Substitutions in a nanobody against a response regulatory domain

The surface covered by the nanobody comprised two helices and nearby loops of a response regulatory domain-containing protein, possibly one domain of a longer chain. It mixed aromatic and aliphatic side chains with charged ones. All structures and changes in binding came from computation, and none was checked by experiment.

Target sequence: MSVSKVLVVDDSPAHLENLKNIVSQAGCRVIQASSGTEAVALTKKEKPDLVLMDIVMDDLDGYGACREIMNDETTKDTPVVFVSTKNNRADKLWAEKQGARGLICKPYKDSEIIDVIKKY

Starting nanobody: QVKLEESGGGLVQAGRSLRLSCAASEHLSSLDIMGWFRQAPGKERESVAVIAISEGETSYADSVKGRFTISRDNAKKTLYLQMNSLKPEDTAVYYCAALPKDPGLRISWGQGTQVTVSS

A model of the two together, with the target as the first chain:
């Protein structure tokens, strides 16, 4: 089953728009959120095939949002991949323990986003 | 929820060492992973070091690798961060964090402890 609906999450309007454009060009429907709290709510409401999410956000950060998605029976199977400036091995291990399926480092090439979409 | 309490912060000269402690309210075997994070004024909180509790795997931010060591004492329910060769760039509030194995429990964060490294 291929990915057709993607939730993109970033509290930076510029970063969100860039990610939205890449995902749209890959042929997916895009749902947008600008906070971790909104990401959790929209994941439950919209049931996206993939969540692409920034880590650093004010209210509920990406780690917290990922944990909530994984702790909810209706959303726990949703793949979450972080898209963040955080790229060290400690960030990767911490993210994996939250249930994330991967981490893409900013700045990224369009192909890195497209490859993740194809993987799921 | 697991409660975490950091201690050991303070003012220290560059080149010196400091050891942070994080006391947990529960036995560490109930936790999946623990870590130290830090936030400097005007900067985003960043990971410093993490340890997967059951596996014992440790991982470090590149900026601290070789200088900092994460460790734990299961009997004392305590996580440690040994910080050697401190630099002014290490100045931050340091937070302890833990992910419980129980999926019904949220990530726990400590209150933070200030580390100030003077040149």
């Amino acid at each position: 089953m291929s990915v057709s609906k993607v939730l993109v999450v970033d509290d930076s309007p510029a970063h969100l728009e860039n990610l939205k454009n890449i995902v749209s060009q890959a042929g997916c429907r895009v749902i947008q959120a600008s906070s971790g709290t909104e990401a959790v709510a929209l994941t439950k409401k919209e049931k996206p095939d993939l969540v692409l999410m920034d880590i650093v956000m004010d209210d509920l950060d990406g780690y917290g949002a990922c944990r909530e998605i994984m702790n909810d029976e209706t959303t726990k199977d949703t793949p979450v991949v972080f898209v963040s400036t955080k790229n060290n091995r400690a960030d990767k291990l911490w993210a994996e323990k939250q249930g994330a399926r991967g981490l893409i480092c900013k700045p990224y090439k369009d192909s890195e986003i497209i490859d993740v979409i194809k993987k799921y | 929820q697991v409660k975490l309490e950091e201690s050991g912060g303070g003012l220290v000269q560059a080149g010196r060492s400091l050891r942070l402690s994080c006391a947990a309210s529960e036995h560490l075997s109930s936790l999946d992973i623990m870590g130290w994070f830090r936030q400097a004024p005007g900067k985003e909180r960043e990971s410093v070091a993490v340890i997967a509790i059951s596996e014992g795997e440790t991982s470090y931010a590149d900026s601290v690798k070789g200088r900092f060591t994460i460790s734990r004492d299961n009997a004392k329910k305590t996580l440690y961060l040994q910080m050697n060769s401190l630099k002014p760039e290490d100045t931050a509030v340091y937070y302890c964090a833990a992910l419980p194995k129980d999926p019904g429990l949220r990530i726990s964060w400590g209150q933070g402890t200030q580390v100030t490294v003077s040149s």

Numbering ran sequentially along each chain, without an antibody scheme. One target helix carried Y63, G64, R67, E68 and N71 and faced the binder's CDR3. The other, spanning R89 to Q98, met all three CDRs and the framework. Each step was compared with the reference, the best design up to that point, initially the starting nanobody. Substitutions always refer to the binder.

E57→R + L105→R — predicted call: no difference. In CDR2, E57 had rested against target L93, whereas arginine formed a salt bridge with target E96. Position 105 in CDR3 kept its backbone hydrogen bond to target R67, but binder G104 lost its bond to target N71. Gains and losses may have cancelled.

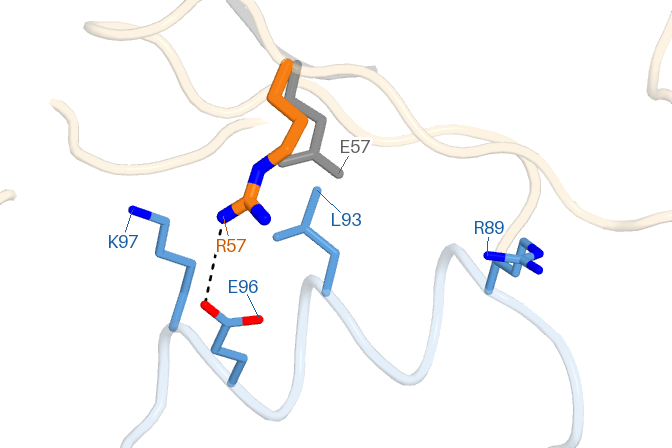
E57→R near target L93 and E96, with the old side chain gray, the new one orange and target residues blue. The close-ups each come from a single predicted structure, whose polar contacts are dashed; some don't hold up in repeat predictions, and the text doesn't count them.

Were the binder to take on E57→R + R106→T + I107→F, the expected result would be no change in binding. R57 again paired with target E96. In CDR3, I107 had contacted only target Y63, while the phenylalanine ring also reached G64, R67, W94 and Q98, spanning both helices. Against this, T106 gave up the salt bridge to target E68, and several CDR3 backbone hydrogen bonds disappeared.

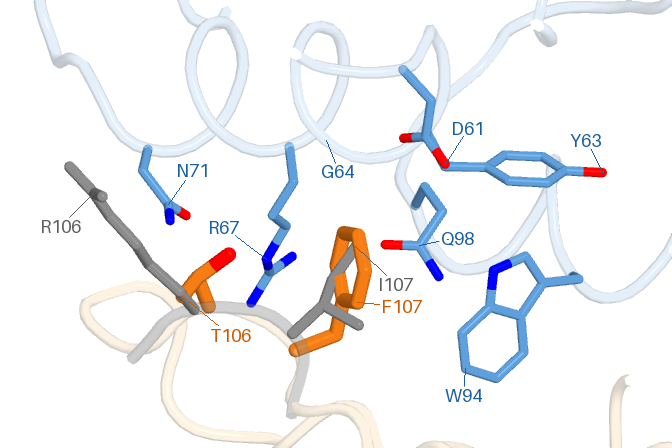
I107→F and R106→T with target Y63, R67, N71 and W94.

L105→R + I107→F left the nanobody an equally good binder in the prediction. F107 again widened its contacts, though without reaching target W94. R105 only grazed the target, and the backbone bonds from binder positions 100, 104 and 105 were lost, perhaps offsetting the ring's packing.

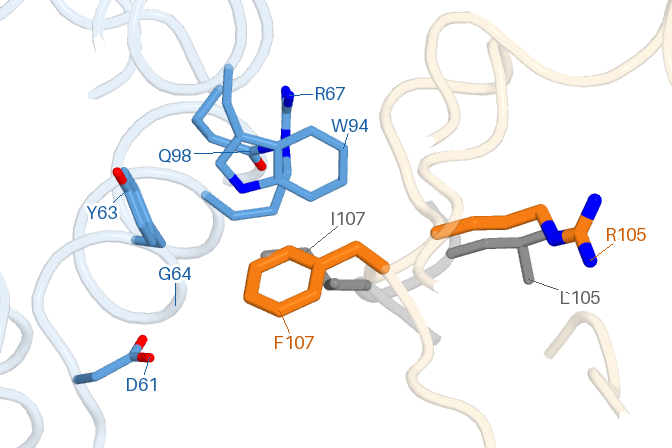
I107→F and L105→R with target Y63, G64, R67 and Q98.

E57→T + P103→R — computed call: no difference. The short threonine scarcely reached target L93, and R103 in CDR3 lost the backbone bond that proline had made to target N71. Binder S59 picked up packing on L93. The starting design remained the reference.

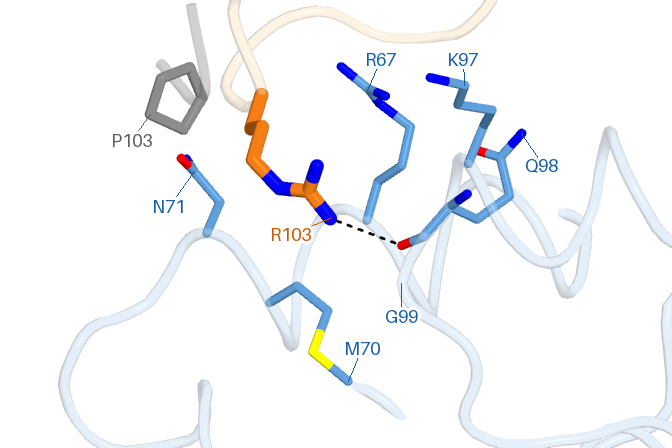
P103→R beside target R67, M70, N71 and Q98.

Were the binder to take on D102→I + I107→F, the predicted result would be an improvement in binding. F107 lay against target Y63, G64, R67, W94 and Q98. I102 in CDR3 made no lasting contact, and the backbone bonds from binder positions 100 and 102 to target R67 were lost. Burying the ring between the helices plausibly helped, but F107 had brought no net gain with other partners, so the credit belonged to the pair. Both were carried forward as the new reference.

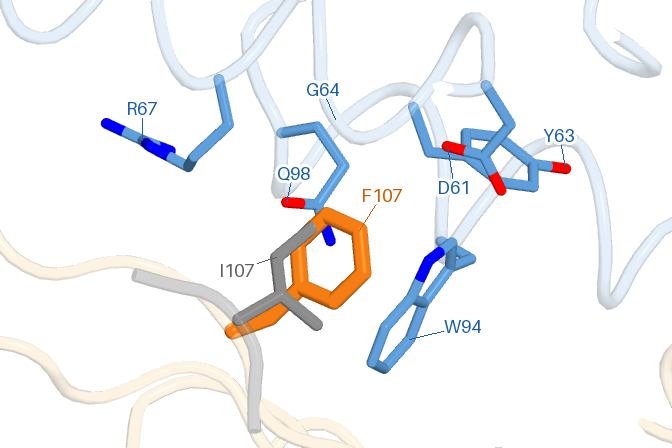
I107→F among target Y63, G64, R67, W94 and Q98.

D32→W + M34→W + F107→Y left a far weaker predicted binder, with no reliable pose. In CDR1, D32 had formed a salt bridge with target K97, and M34 had lain at the edge of target W94. Lost charge pairing, bulky tryptophans or a hydroxyl added to the packed ring could each have been responsible.

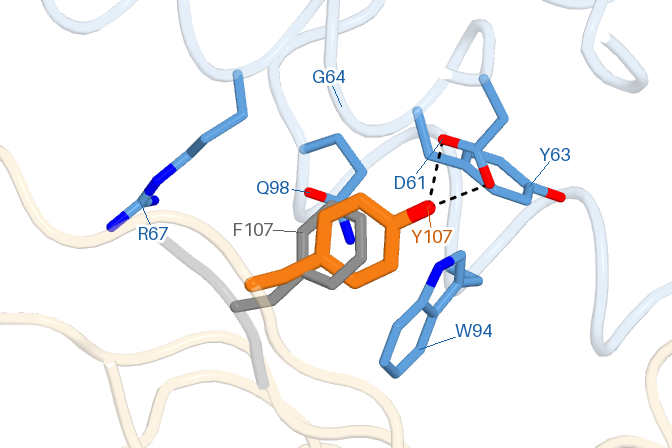
F107→Y with target Y63, G64, R67 and W94.

E55→S + L99→H — predicted call: much worse. The complex could not be placed with confidence. E55 in CDR2 had been the other acidic partner of target K97, and L99 in CDR3 had leaned on target R67 and K97. Serine removed the charge, and histidine put a polar ring where leucine had suited the hydrocarbon stems of those basic side chains.

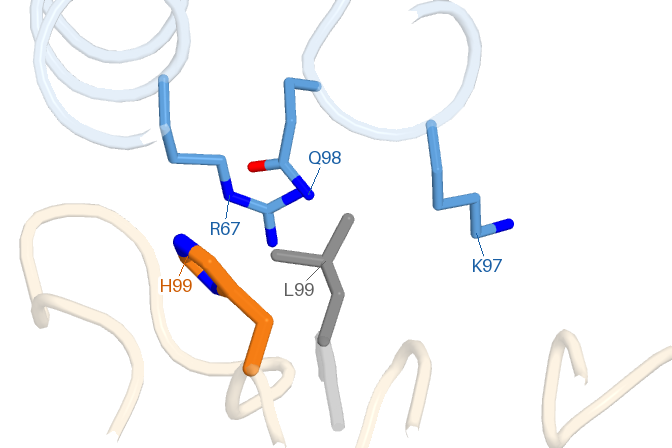
L99→H near target R67, K97 and Q98.

Were the binder to take on I33→P + E55→L + L105→S, the expected result would be a large loss of binding. No dependable pose emerged. I33 in CDR1 had covered target L93, W94 and K97, and proline may have distorted that loop. L55 could not pair with K97, while the effect of serine at 105, a position bonded through its backbone to target N71, was unclear.

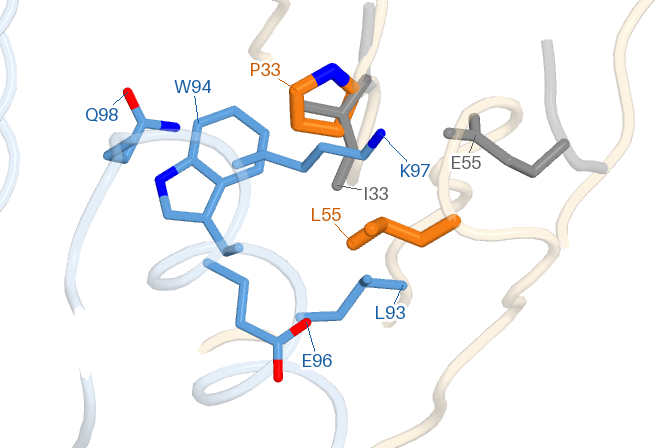
I33→P and E55→L laid onto the reference pose, near target L93, W94 and K97.

V50→I + E55→Q left a much weaker binder by computation, again without a trustworthy pose. Both changes were conservative. V50 in CDR2 had sat against target A90 and L93, where an extra carbon may not have fitted. Glutamine kept glutamate's shape without its charge, suggesting that target K97 needed an acid, although the two effects were not separated.

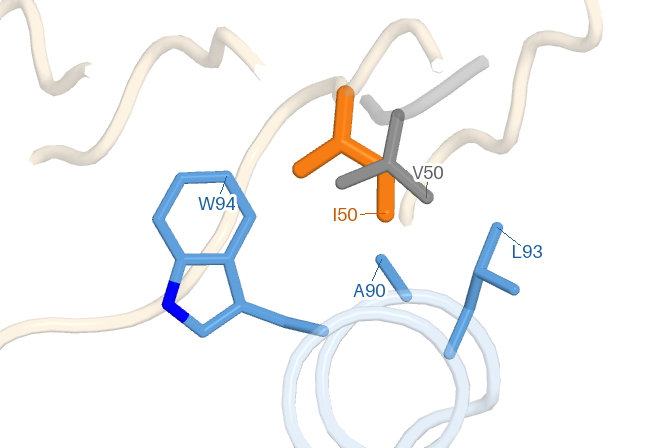
V50→I against target A90, L93 and W94.

D32→Q + L99→Y + G104→L — computed call: much worse. Q32 traded the salt bridge with target K97 for a hydrogen bond to its backbone. Y99 contacted target R67 and Q98 but left K97, and L104 lost glycine's backbone bond to target N71. Binder F107 also came away from W94 and Q98, so the tyrosine may have crowded it.

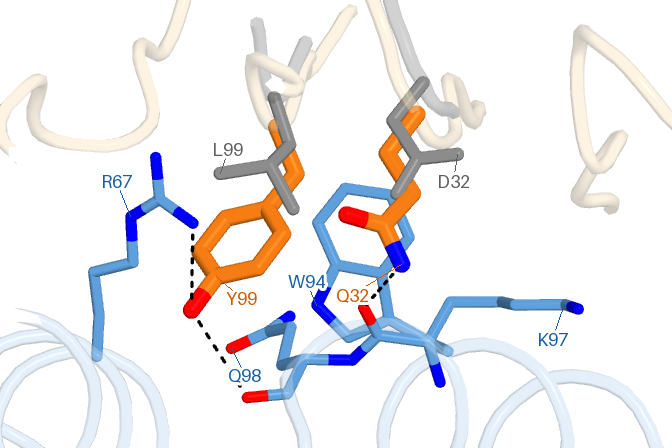
L99→Y and D32→Q with target R67, K97 and Q98.

Were the binder to take on A52→V + S59→G + L99→F, the predicted result would be a large loss of binding. V52 in CDR2 gained packing on target K97, and F99 reached Y63, R67, W94 and Q98. However, G59 lost serine's hydrogen bonds to the backbone of target R89 and A90, binder E55 lost its salt bridge, and F107 left Q98. Added packing apparently could not replace those polar anchors.

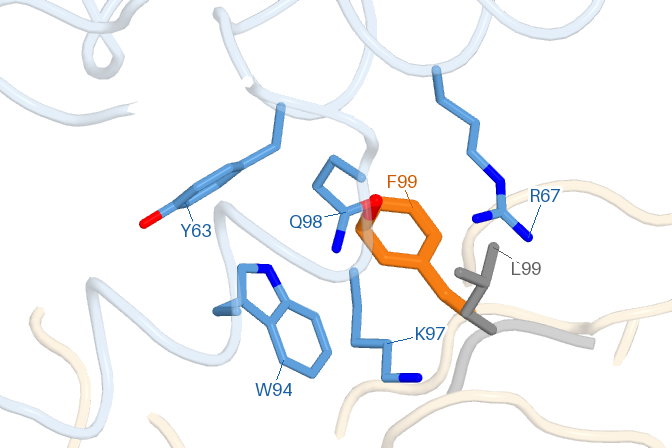
L99→F among target Y63, R67, W94 and Q98.

L99→I + R106→T left a weaker predicted binder. The branched I99 kept target R67 and exchanged K97 for W94 and Q98. T106 surrendered the salt bridge to target E68 and found no stable replacement. Either change could have contributed.

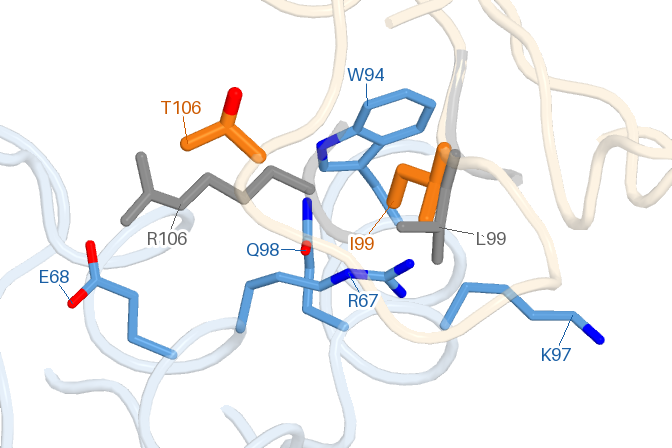
L99→I and R106→T with target R67, E68, W94 and Q98.

L99→I + G104→P — predicted call: much worse. No convincing pose was obtained. Since I99 had still allowed one in the previous step, suspicion fell on proline, which restricts the backbone and lacks an amide hydrogen, at a position that had bonded to target N71.

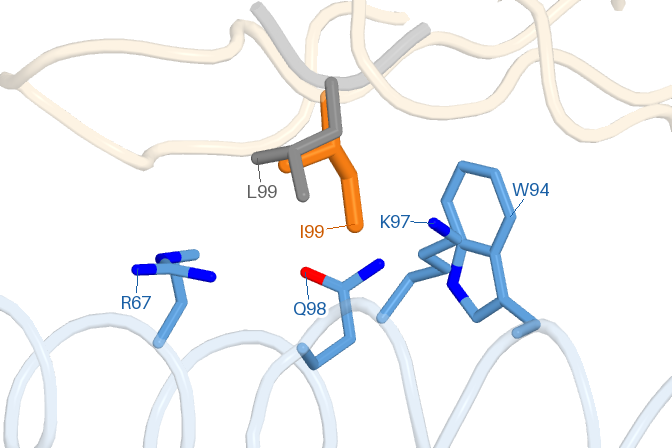
L99→I laid onto the reference pose, near target R67, W94 and K97.

Were the binder to take on E57→R + L105→R + R106→T, the expected result would be an improvement in binding. R57 exchanged packing on target L93 for the salt bridge with E96, while binder S59 took up L93. The backbone of R105 bonded to target R67 as well as N71. T106 lost E68 but settled against R67. Each substitution had appeared earlier without a net gain, so the benefit seemed to depend on their combination or on the I102 and F107 background. All three entered the new reference.

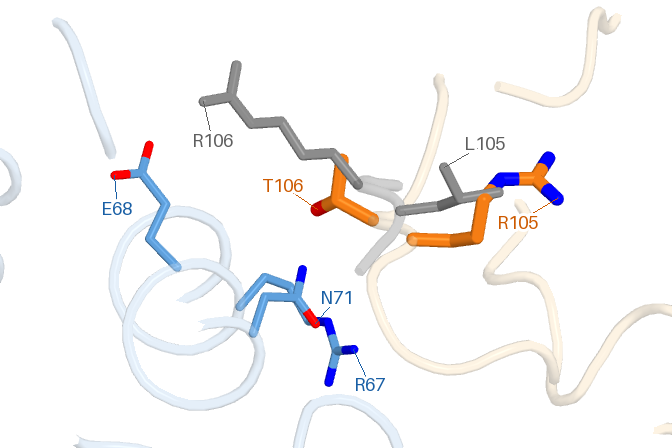
R106→T and L105→R with target R67, E68 and N71.

S59→V + L99→Q + F107→I left a weaker binder in the model. V59 kept its packing but had no hydroxyl for the backbone of target R89 and A90. Q99 added a hydrogen bond to target R67, yet I107 reached only Y63 and Q98, and binder R105 and T106 lost their hold on R67. The new bond apparently did not compensate.

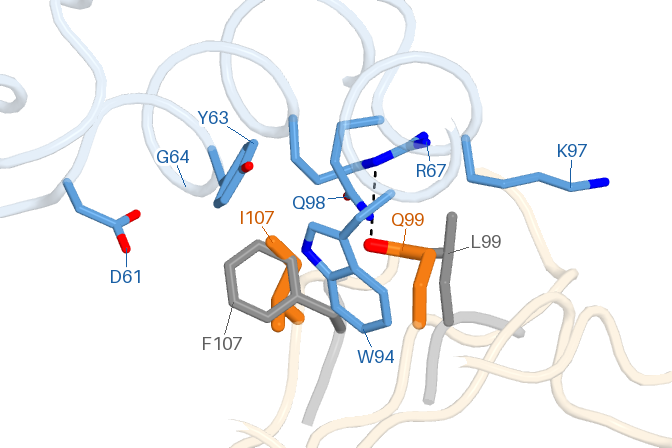
F107→I and L99→Q with target Y63, R67, W94 and Q98.

I33→L + F107→I — computed call: much worse. L33 retained target W94 and K97 but lost L93, and I107 retreated to Y63 alone. Neighboring CDR3 contacts weakened too, despite new framework contacts with target Y63, T85 and N88. Both substitutions probably thinned the hydrophobic center of the interface.

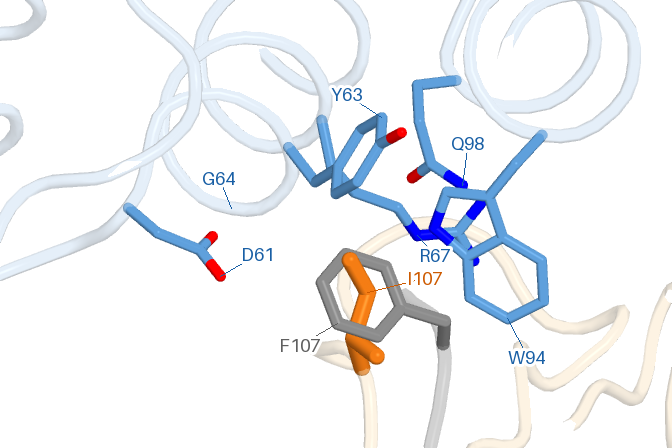
F107→I with target Y63, G64, R67 and W94.

Were the binder to take on A97→V + L99→F + T106→E, the predicted result would be a large loss of binding. The pose became unreliable. Binder A97 in CDR3 had lain against target W94, and L99 and T106 against R67. The larger valine and phenylalanine may have overfilled the site, and E106 could have been repelled by target E68.

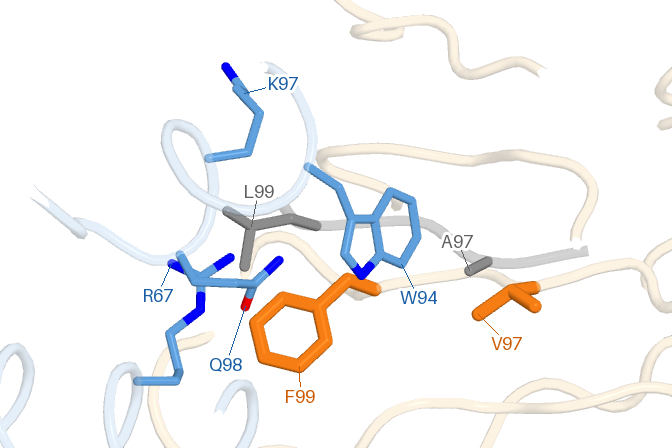
L99→F and A97→V near target R67, W94 and K97.

M34→F + E55→W + L99→D left a far weaker predicted binder, with no credible pose. The set added bulk near target W94, removed an acidic partner of K97, and replaced leucine's packing on R67 with a short, charged side chain. The individual contributions could not be distinguished.

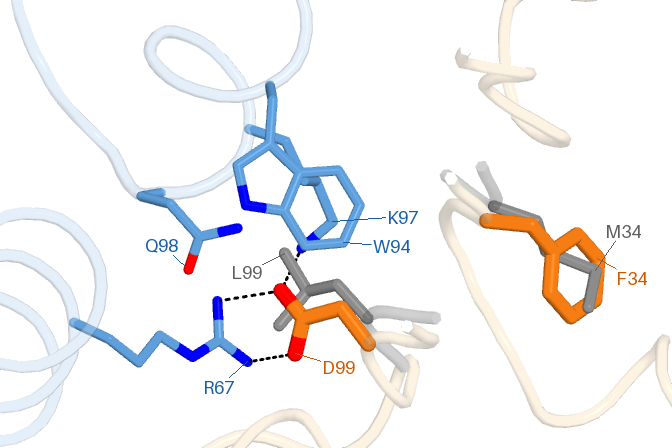
L99→D and M34→F near target R67, W94 and K97.

The best design overall carried E57→R + D102→I + L105→R + R106→T + I107→F. It was predicted to bind far better than the starting nanobody, with a confidently modelled interface.

Final nanobody: QVKLEESGGGLVQAGRSLRLSCAASEHLSSLDIMGWFRQAPGKERESVAVIAISEGRTSYADSVKGRFTISRDNAKKTLYLQMNSLKPEDTAVYYCAALPKIPGRTFSWGQGTQVTVSS

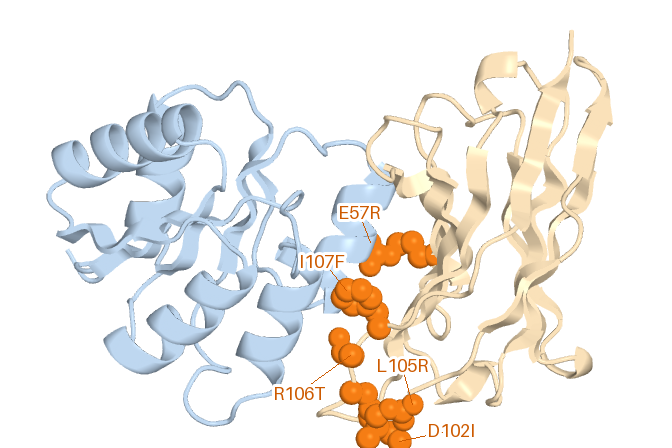
The final complex, with the target pale blue, the binder pale orange and the side chains that differ from the start as orange spheres.

The predictions favored a closely fitted hydrophobic center: binder I33, F37, V50 and the small A97 around target W94, and phenylalanine at 107 spanning Y63, G64, R67, W94 and Q98. Around it they favored acids at binder 32 and 55 for target K97, arginine at 57 for E96, and serine at 59 for the backbone of R89 and A90. Framework E44, R45 and S47, never varied, held target K86, N88 and D91. Along target R67 and N71, the preferred CDR3 had leucine at 99, glycine at 104, backbone bonds from R105 and packing from T106, with I102 making no direct contact.

The changes to avoid were neutralizing 32 or 55, replacing L99, G104 or S59, shrinking F107, and adding bulk near target W94. Because substitutions always came in groups, these were patterns across predicted combinations, and no single residue's effect was established.